Mutating a nanobody against a HicB antitoxin

The target is a type II toxin-antitoxin system HicB family antitoxin from Planctomycetota: MRRYGVVLEPTRTGFSAYVPDLPGCVSAGKTRRQTLSLIKGAIRFHIEGMEKDGTPVPEPTSICETVEV

The starting binder is a 125-residue nanobody: QVQLVESGGGSVQAGGSLRLSCAASGTTSSISIIGWFRQAPGKEREGVAALLVSADFVYYADSVKGRFTVSLDNAKNTVYLQMNSLKPEDTALYYCAARDGVEYVILRRGFFDYWGQGTQVTVSA

A model of the two together, with the target as the first chain:
Amino acid sequence: MRRYGVVLEPTRTGFSAYVPDLPGCVSAGKTRRQTLSLIKGAIRFHIEGMEKDGTPVPEPTSICETVEV
Amino acid sequence: QVQLVESGGGSVQAGGSLRLSCAASGTTSSISIIGWFRQAPGKEREGVAALLVSADFVYYADSVKGRFTVSLDNAKNTVYLQMNSLKPEDTALYYCAARDGVEYVILRRGFFDYWGQGTQVTVSA
């Protein structure tokens, strides 16, 4: 089971999400919960598409850290 | 059931601007994702931007971010791609594409179900 990092950003009407290790894999929804549910479906679809095409699936290597400033 | 027609292509010099249009017709009420793609000679078709319609959110590929803007005119069922600060490497056949029924996007050719025929953009040095 792979664990991909997801970045949520606020939008005018809710949130967007993107996946640093899967460029072009994006969702947007009205709540954090909805947006995360959508990006999970997007990741699955994207991985399935890569496997169908014979394209190597990128490993989840990105790390998000927070620092105090 | 959905027809997409691009227009607005042409020739400009580097640094110039163009606005592309994608007019949608047919059963357009269920379209949830509208994307822009481009294909340069000898290269694979690549994603440029995608509009997630209900969220009013646009994702841009890194190569065009800050230079290209997507907007939607719902009354005309038309999506625009405003291209500023054009570079010779932006030369390509530009396509609009659409998908219905989902609220996420994979900015890859195979994700989209409906396609226009393309409009040529040529940027000279």

The site joins a target strand, Cys25 to Ala28, with a helical face running from Leu38 through Phe45 to Asp53. The nanobody's CDR3 loop pairs with the strand and covers the helix, while CDR2 lies against the strand and its neighbours. Numbering is sequential along each chain.

All structures and binding outcomes here are computed predictions, not laboratory measurements. Each design mutates the incumbent, the best binder so far.

Q: Could alanine 55 to serine, glycine 101 to asparagine and isoleucine 106 to valine cost the binder some grip?

A: No, the predicted grip tightens, and this becomes the incumbent. In CDR3, the smaller Val106 keeps target Ala42, Phe45 and His46 but releases Cys25. Ser55 loses a backbone hydrogen bond to target Thr13, and Asn101 makes no lasting contact. These contacts don't explain the gain, and no single mutation can take credit.

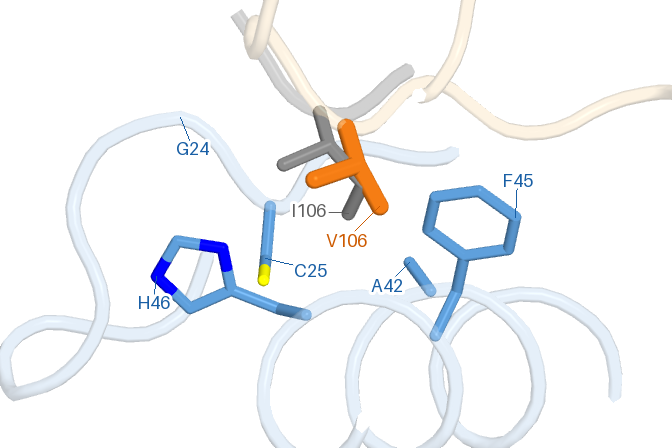
Isoleucine 106 to valine near target Cys25, Ala42, Phe45 and His46, with the old side chain gray, the new orange and the target blue. Only one of the repeated predictions is pictured each time, with dashes for its possible hydrogen bonds; the text follows the consensus of the predictions, so the two can differ.

Q: With leucine 52 to glutamine, valine 105 to phenylalanine and phenylalanine 111 to methionine, which way does binding move?

A: Sharply downward, in the prediction. Gln52 trades contact with target Ser27 for a hydrogen bond to the Ala28 backbone, Phe105 rests on target Val26, and Met111 still meets target Phe45. Burying a polar group or losing the ring at 111 may outweigh the added contacts.

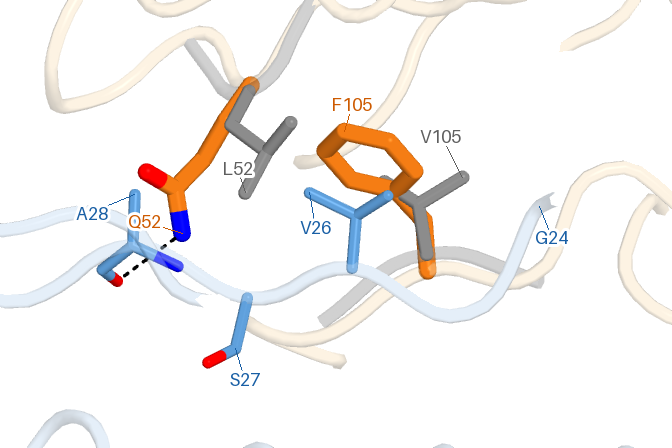
Valine 105 to phenylalanine and leucine 52 to glutamine, beside target Val26, Ser27 and Ala28.

Q: Would phenylalanine 57 to valine disrupt binding?

A: No, it enhances predicted binding and is carried forward. The CDR2 ring touches target Thr11, Ser16, Val26 and Ala28, whereas valine reaches only Ser16. However, binder Tyr59 and Glu103 gain hydrogen bonds to the target backbone at Gly24 and Ala28, suggesting that less bulk lets both loops settle.

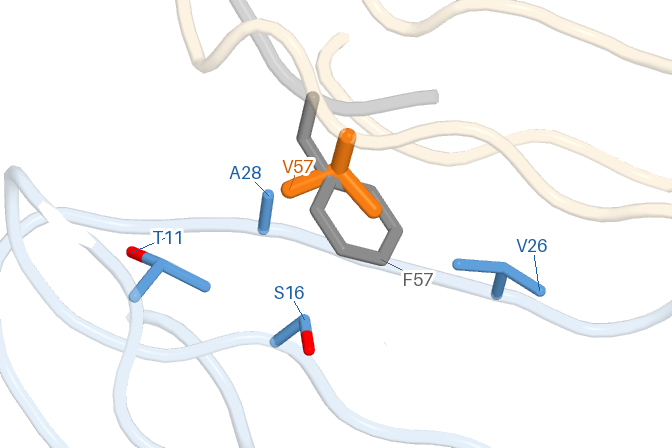
Phenylalanine 57 to valine, near target Thr11, Ser16, Val26 and Ala28.

Q: Would the phenylalanine 111 to threonine design bind less well than the incumbent?

A: Yes, far less well, as modelled. This CDR3 position still touches target Phe45, but a small polar side chain probably replaces an aromatic partner poorly. Binder Glu103 also loses its backbone bond to target Ala28.

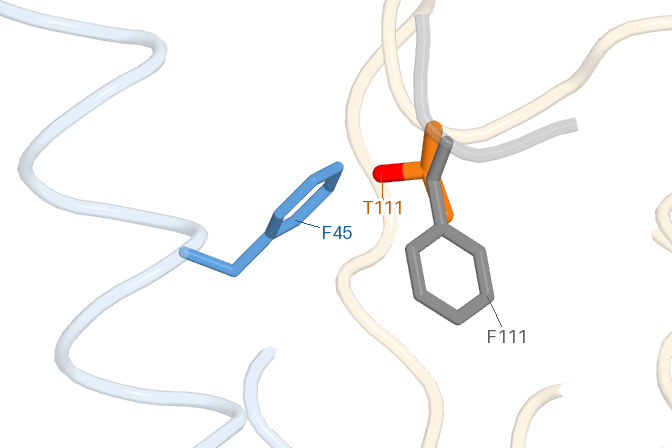
Phenylalanine 111 to threonine, beside target Phe45.

Q: Do tyrosine 59 to histidine, glutamate 103 to threonine and phenylalanine 111 to isoleucine make a stronger binder or a weaker one?

A: A much weaker one is predicted. The original residues touch target Gly24, Val26, Ala28, Leu38 and Phe45. The mutant cannot be placed reliably, so its contacts are unknown.

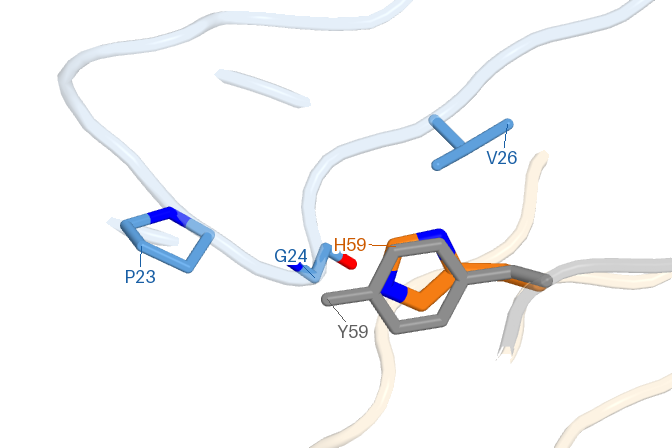
Tyrosine 59 to histidine, near target Pro23, Gly24 and Val26.

Q: Could leucine 52 to isoleucine and phenylalanine 111 to tyrosine loosen the grip?

A: Yes, the modelled grip loosens. Ile52 still meets target Ser27 and Tyr111 target Phe45, while binder Val105 loses its packing against target Val26. The shifted branch or the added hydroxyl may fit less comfortably.

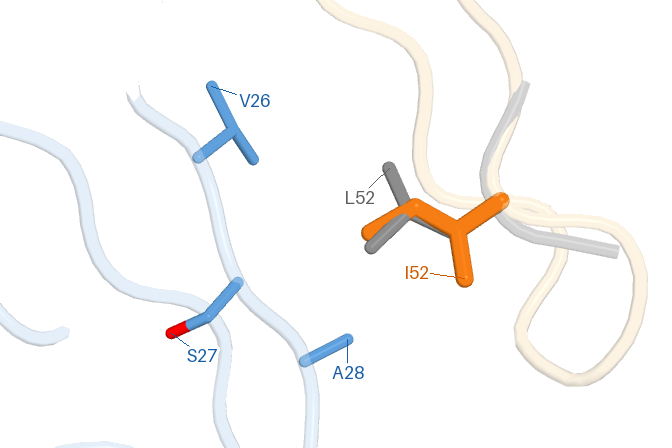
Leucine 52 to isoleucine, beside target Val26, Ser27 and Ala28.

Q: In which direction do serine 55 to leucine and glycine 110 to serine take binding?

A: Downward: predicted binding deteriorates. Leu55 lies against target Ala28 and Gly29, where serine only skims the surface, and position 110 still just brushes target Phe45. Losing glycine's flexibility could strain CDR3, but that mutation is not tested alone.

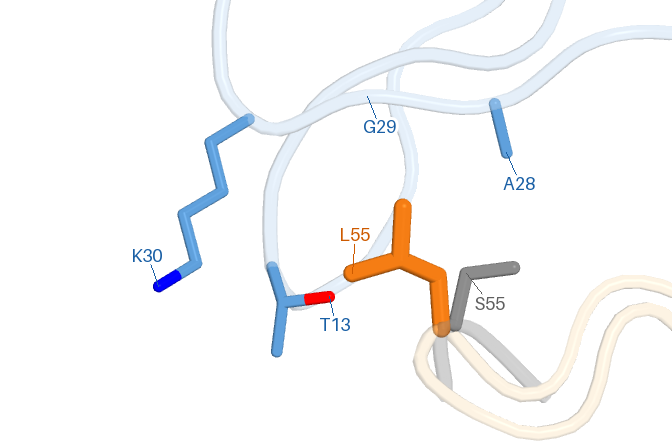
Serine 55 to leucine, near target Thr13, Ala28 and Gly29.

Q: Would aspartate 56 to glycine and glutamate 103 to glycine disrupt binding?

A: No, computed binding looks undisturbed, and the incumbent stays. Gly56 gives up a glancing contact with target Arg12. Gly103 loses target Leu38 but keeps the backbone bond to Ala28, which requires no side chain.

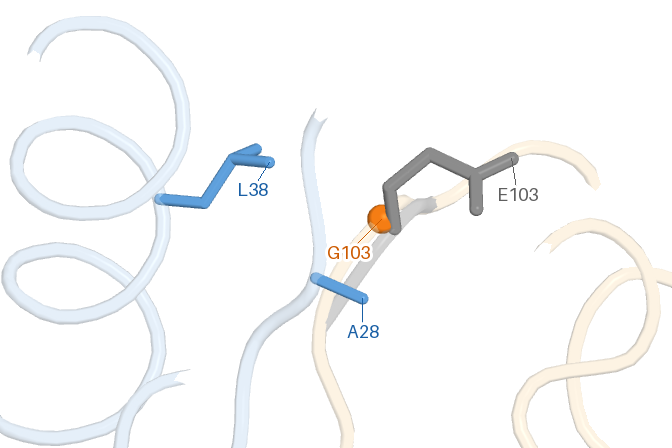
Glutamate 103 to glycine, beside target Ala28 and Leu38.

Q: Would the tyrosine 59 to glutamine design bind less well?

A: Yes, weaker binding is expected. Gln59 in CDR2 still touches target Gly24 and Val26 but lacks tyrosine's hydrogen bond to the Gly24 backbone. A rigid ring tipped with a hydroxyl seems to suit this patch better than a flexible amide.

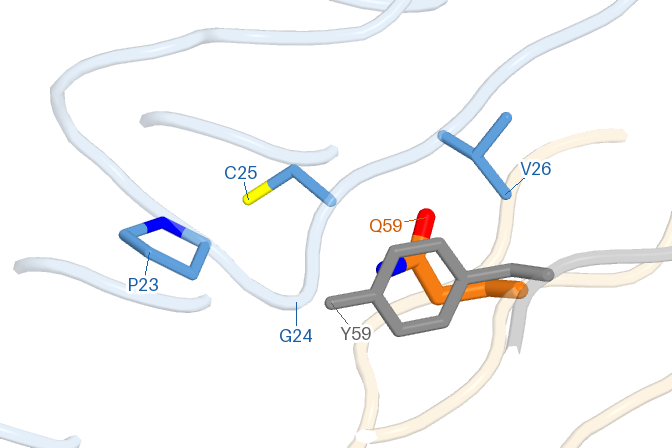
Tyrosine 59 to glutamine, near target Gly24 and Val26.

Q: Is the binder stronger or weaker with valine 57 to proline, tyrosine 59 to valine and glutamate 103 to aspartate?

A: Weaker, by prediction. Pro57 adds contact with target Val26 and Ala28, and Asp103 keeps glutamate's partners. Val59 loses the ring and the bond to target Gly24, a plausible cause given the glutamine result.

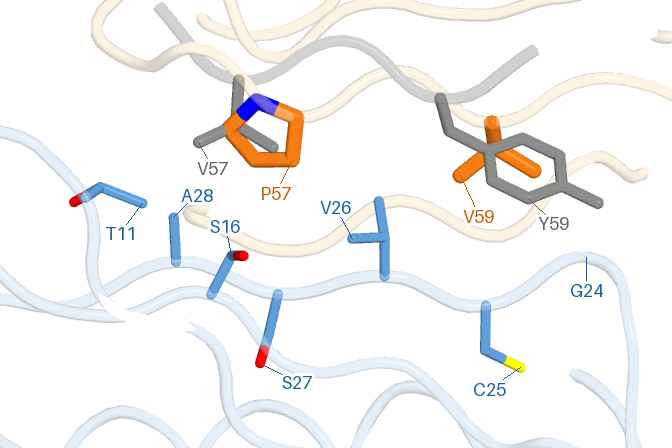
Valine 57 to proline and tyrosine 59 to valine, near target Ser16, Gly24, Val26 and Ala28.

Q: Could tyrosine 59 to alanine, arginine 108 to tyrosine and phenylalanine 111 to tyrosine cost some grip?

A: Yes, the predicted grip loosens greatly. In CDR3, Arg108 lies against target His46, hydrogen bonds to the Gly49 backbone and forms a salt bridge with Asp53. Tyr108 merely touches target Phe45 and Gly49. Tyr111 keeps its contact, but Ala59 loses the bond to target Gly24, so the cost may be shared.

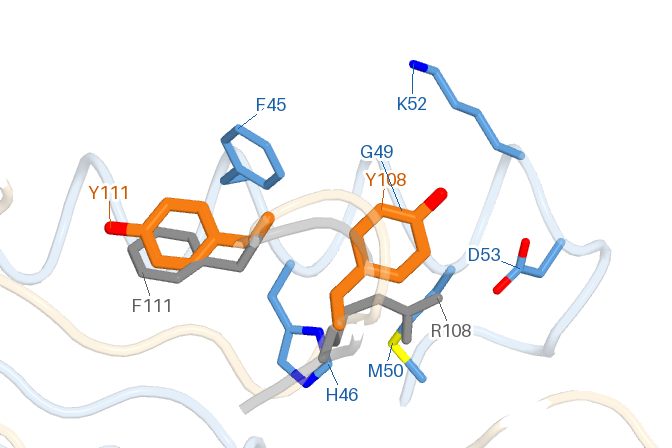
Arginine 108 and phenylalanine 111 to tyrosine, near target Phe45, Gly49 and Asp53.

Q: Would arginine 108 to phenylalanine alone disrupt binding?

A: Yes, predicted binding is severely disrupted, and no dependable arrangement of the complex emerges. An uncharged ring cannot supply arginine's bonds to target Gly49 and Asp53, which is the likely reason.

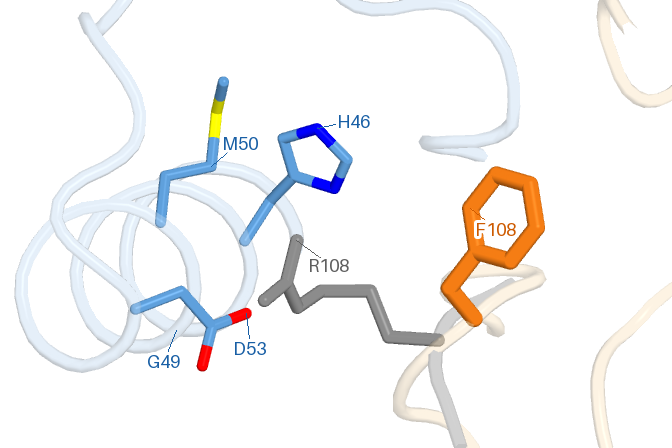
Arginine 108 to phenylalanine, near target His46, Gly49 and Asp53.

Q: Would a design with tyrosine 59 to tryptophan and arginine 108 to leucine bind less well?

A: Yes, far less well in the prediction, with a placement too uncertain to read contacts from. Leucine also offers no charge to target Asp53, though the larger ring at 59 may contribute.

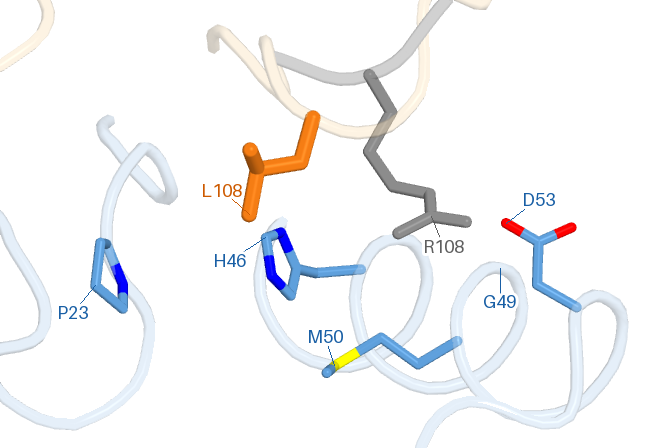
Arginine 108 to leucine, near target His46, Gly49 and Asp53.

Q: Which way does binding go with tyrosine 59 to tryptophan, arginine 99 to isoleucine and valine 106 to isoleucine?

A: Steeply downward, as computed. Trp59 reaches target Pro23 but loses the Gly24 hydrogen bond, and Ile99 gives up a faint touch on target Phe45. Ile106 keeps valine's partners, while binder Tyr104 and Arg108 lose some helix packing. Extra bulk may shift CDR3, but the causes cannot be separated.

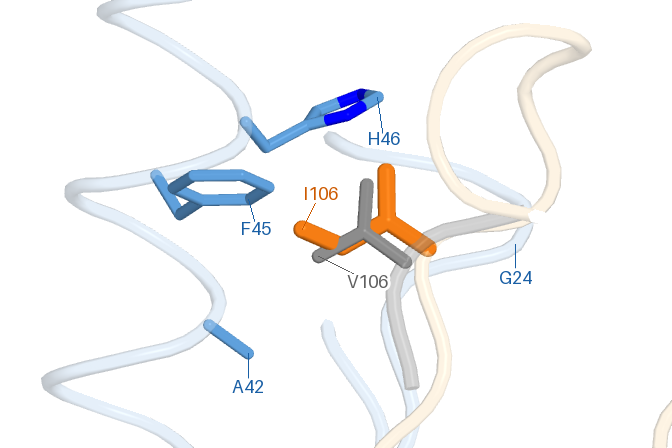
Valine 106 to isoleucine, beside target Ala42, Phe45 and His46.

Q: Do serine 54 to arginine and valine 58 to threonine give a stronger binder or a weaker one?

A: A stronger one is predicted, and it becomes the incumbent. Neither CDR2 position holds a consistent target contact before or after, so the contacts leave this gain unexplained.

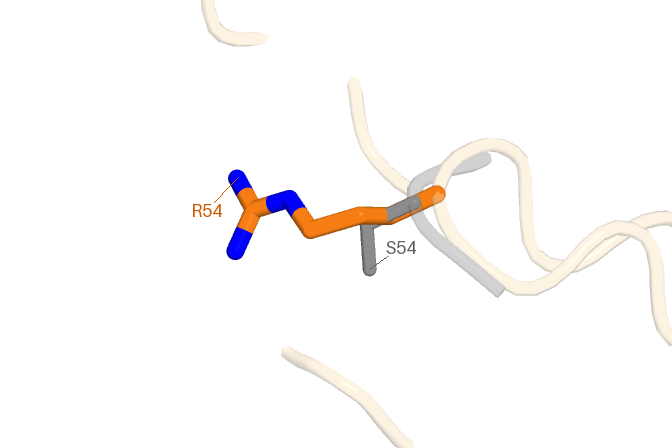
Serine 54 to arginine, with no target residue close enough to draw.

Q: Could aspartate 56 to valine and tyrosine 59 to arginine weaken the grip?

A: Yes, the modelled grip weakens. Position 56 stays out of contact. Arg59 keeps target Val26 and gains a salt bridge with Glu9, but leaves Gly24. The new charge pair apparently does not make up for the tyrosine.

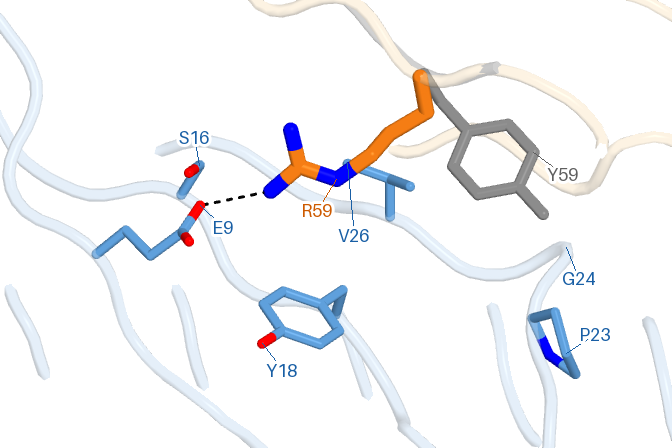
Tyrosine 59 to arginine, near target Glu9, Gly24 and Val26.

Q: Would serine 55 to arginine and arginine 108 to lysine disrupt binding?

A: No, predicted binding is about the same, and the incumbent stays. Lys108 keeps target His46 but loses Gly49 and Asp53. Arg55 hydrogen bonds to target Thr13 and lies along Ala28, Gly29 and Lys30, where serine only grazes Ala28. Those gains may offset a loss, or lysine's positive charge may suffice.

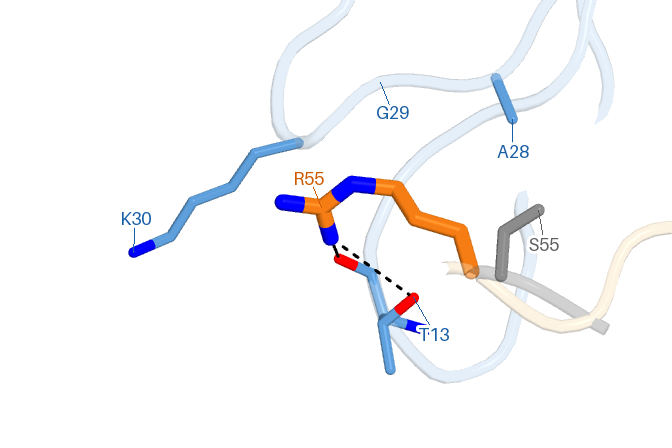
Serine 55 to arginine, beside target Thr13, Ala28, Gly29 and Lys30.

Q: Would a design with leucine 52 to phenylalanine, valine 57 to leucine and glutamate 103 to lysine bind less well?

A: Yes, less well, as modelled. Phe52 and Lys103 keep their predecessors' partners, and Leu57 loses target Ala28. Crowding in CDR2 would fit the earlier result at 57, although the charge reversal could also matter.

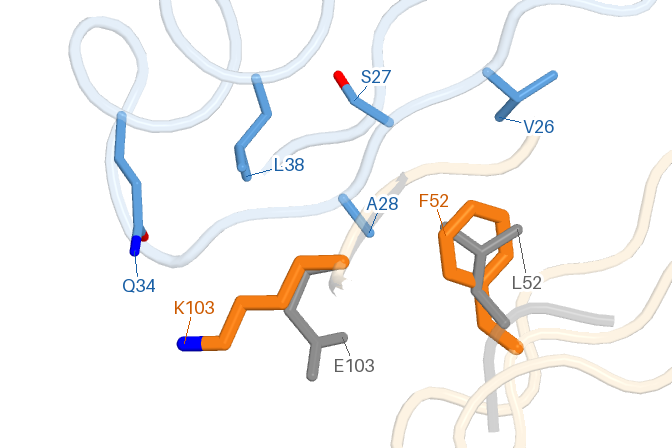
Leucine 52 to phenylalanine and glutamate 103 to lysine, near target Val26, Ala28 and Leu38.

Q: Does leucine 107 to asparagine make the binder stronger or weaker?

A: Neither; predicted binding is equivalent, and the mutation is not kept. Asn107 in CDR3 retains the backbone bond to target Gly24 and adds packing there. Binder Tyr59 loses its own bond to that residue, hinting that tyrosine's value goes beyond its hydroxyl.

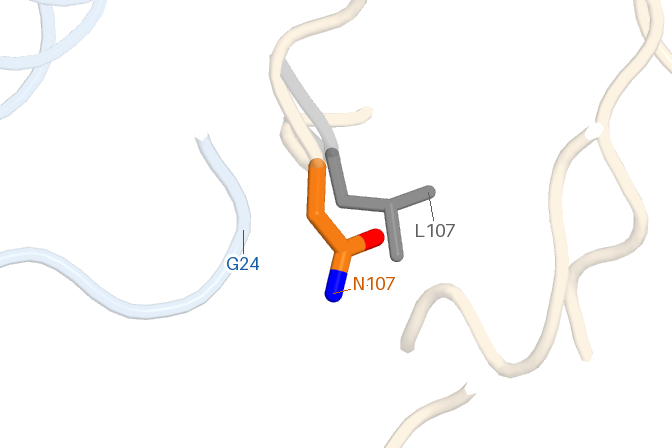
Leucine 107 to asparagine, beside target Gly24.

The best design carries serine 54 to arginine, alanine 55 to serine, phenylalanine 57 to valine, valine 58 to threonine, glycine 101 to asparagine and isoleucine 106 to valine. It is predicted to bind far better than the start, with a confidently modelled interface.

Its sequence is: QVQLVESGGGSVQAGGSLRLSCAASGTTSSISIIGWFRQAPGKEREGVAALLVRSDVTYYADSVKGRFTVSLDNAKNTVYLQMNSLKPEDTALYYCAARDNVEYVVLRRGFFDYWGQGTQVTVSA

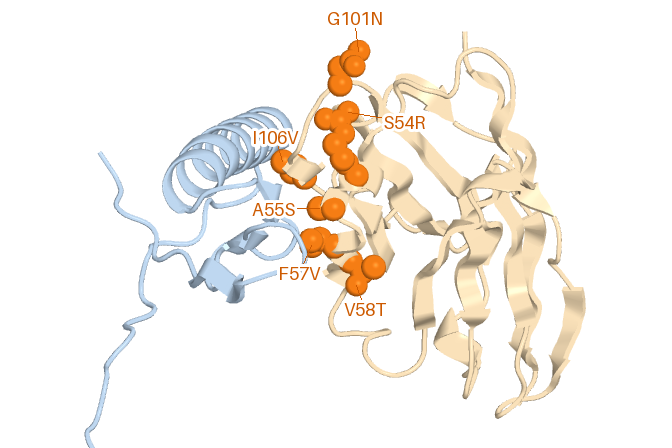
The final complex, with the target pale blue, the binder pale orange and the mutated side chains as orange spheres.

The predictions favor a CDR3 whose backbone at 103, 105 and 107 pairs with target Ala28, Val26 and Gly24, with some freedom of side chain at 103 and 107. Binder Tyr104 and a compact Val106 cover the helix around target Ala42. Binder position 111 does best with phenylalanine against target Phe45, and 108 with arginine reaching target Gly49 and Asp53. Lysine there is tolerated in its one test, alongside binder Arg55.

In CDR2, the predictions favor leucine at 52, a small valine at 57 and tyrosine at 59 over target Gly24 and Val26, plus Arg54 and Thr58 together, for unclear reasons. They argue against bulk at 57, uncharged side chains at 108, and replacing binder Tyr59 or Phe111, even when the substitute still touches the target.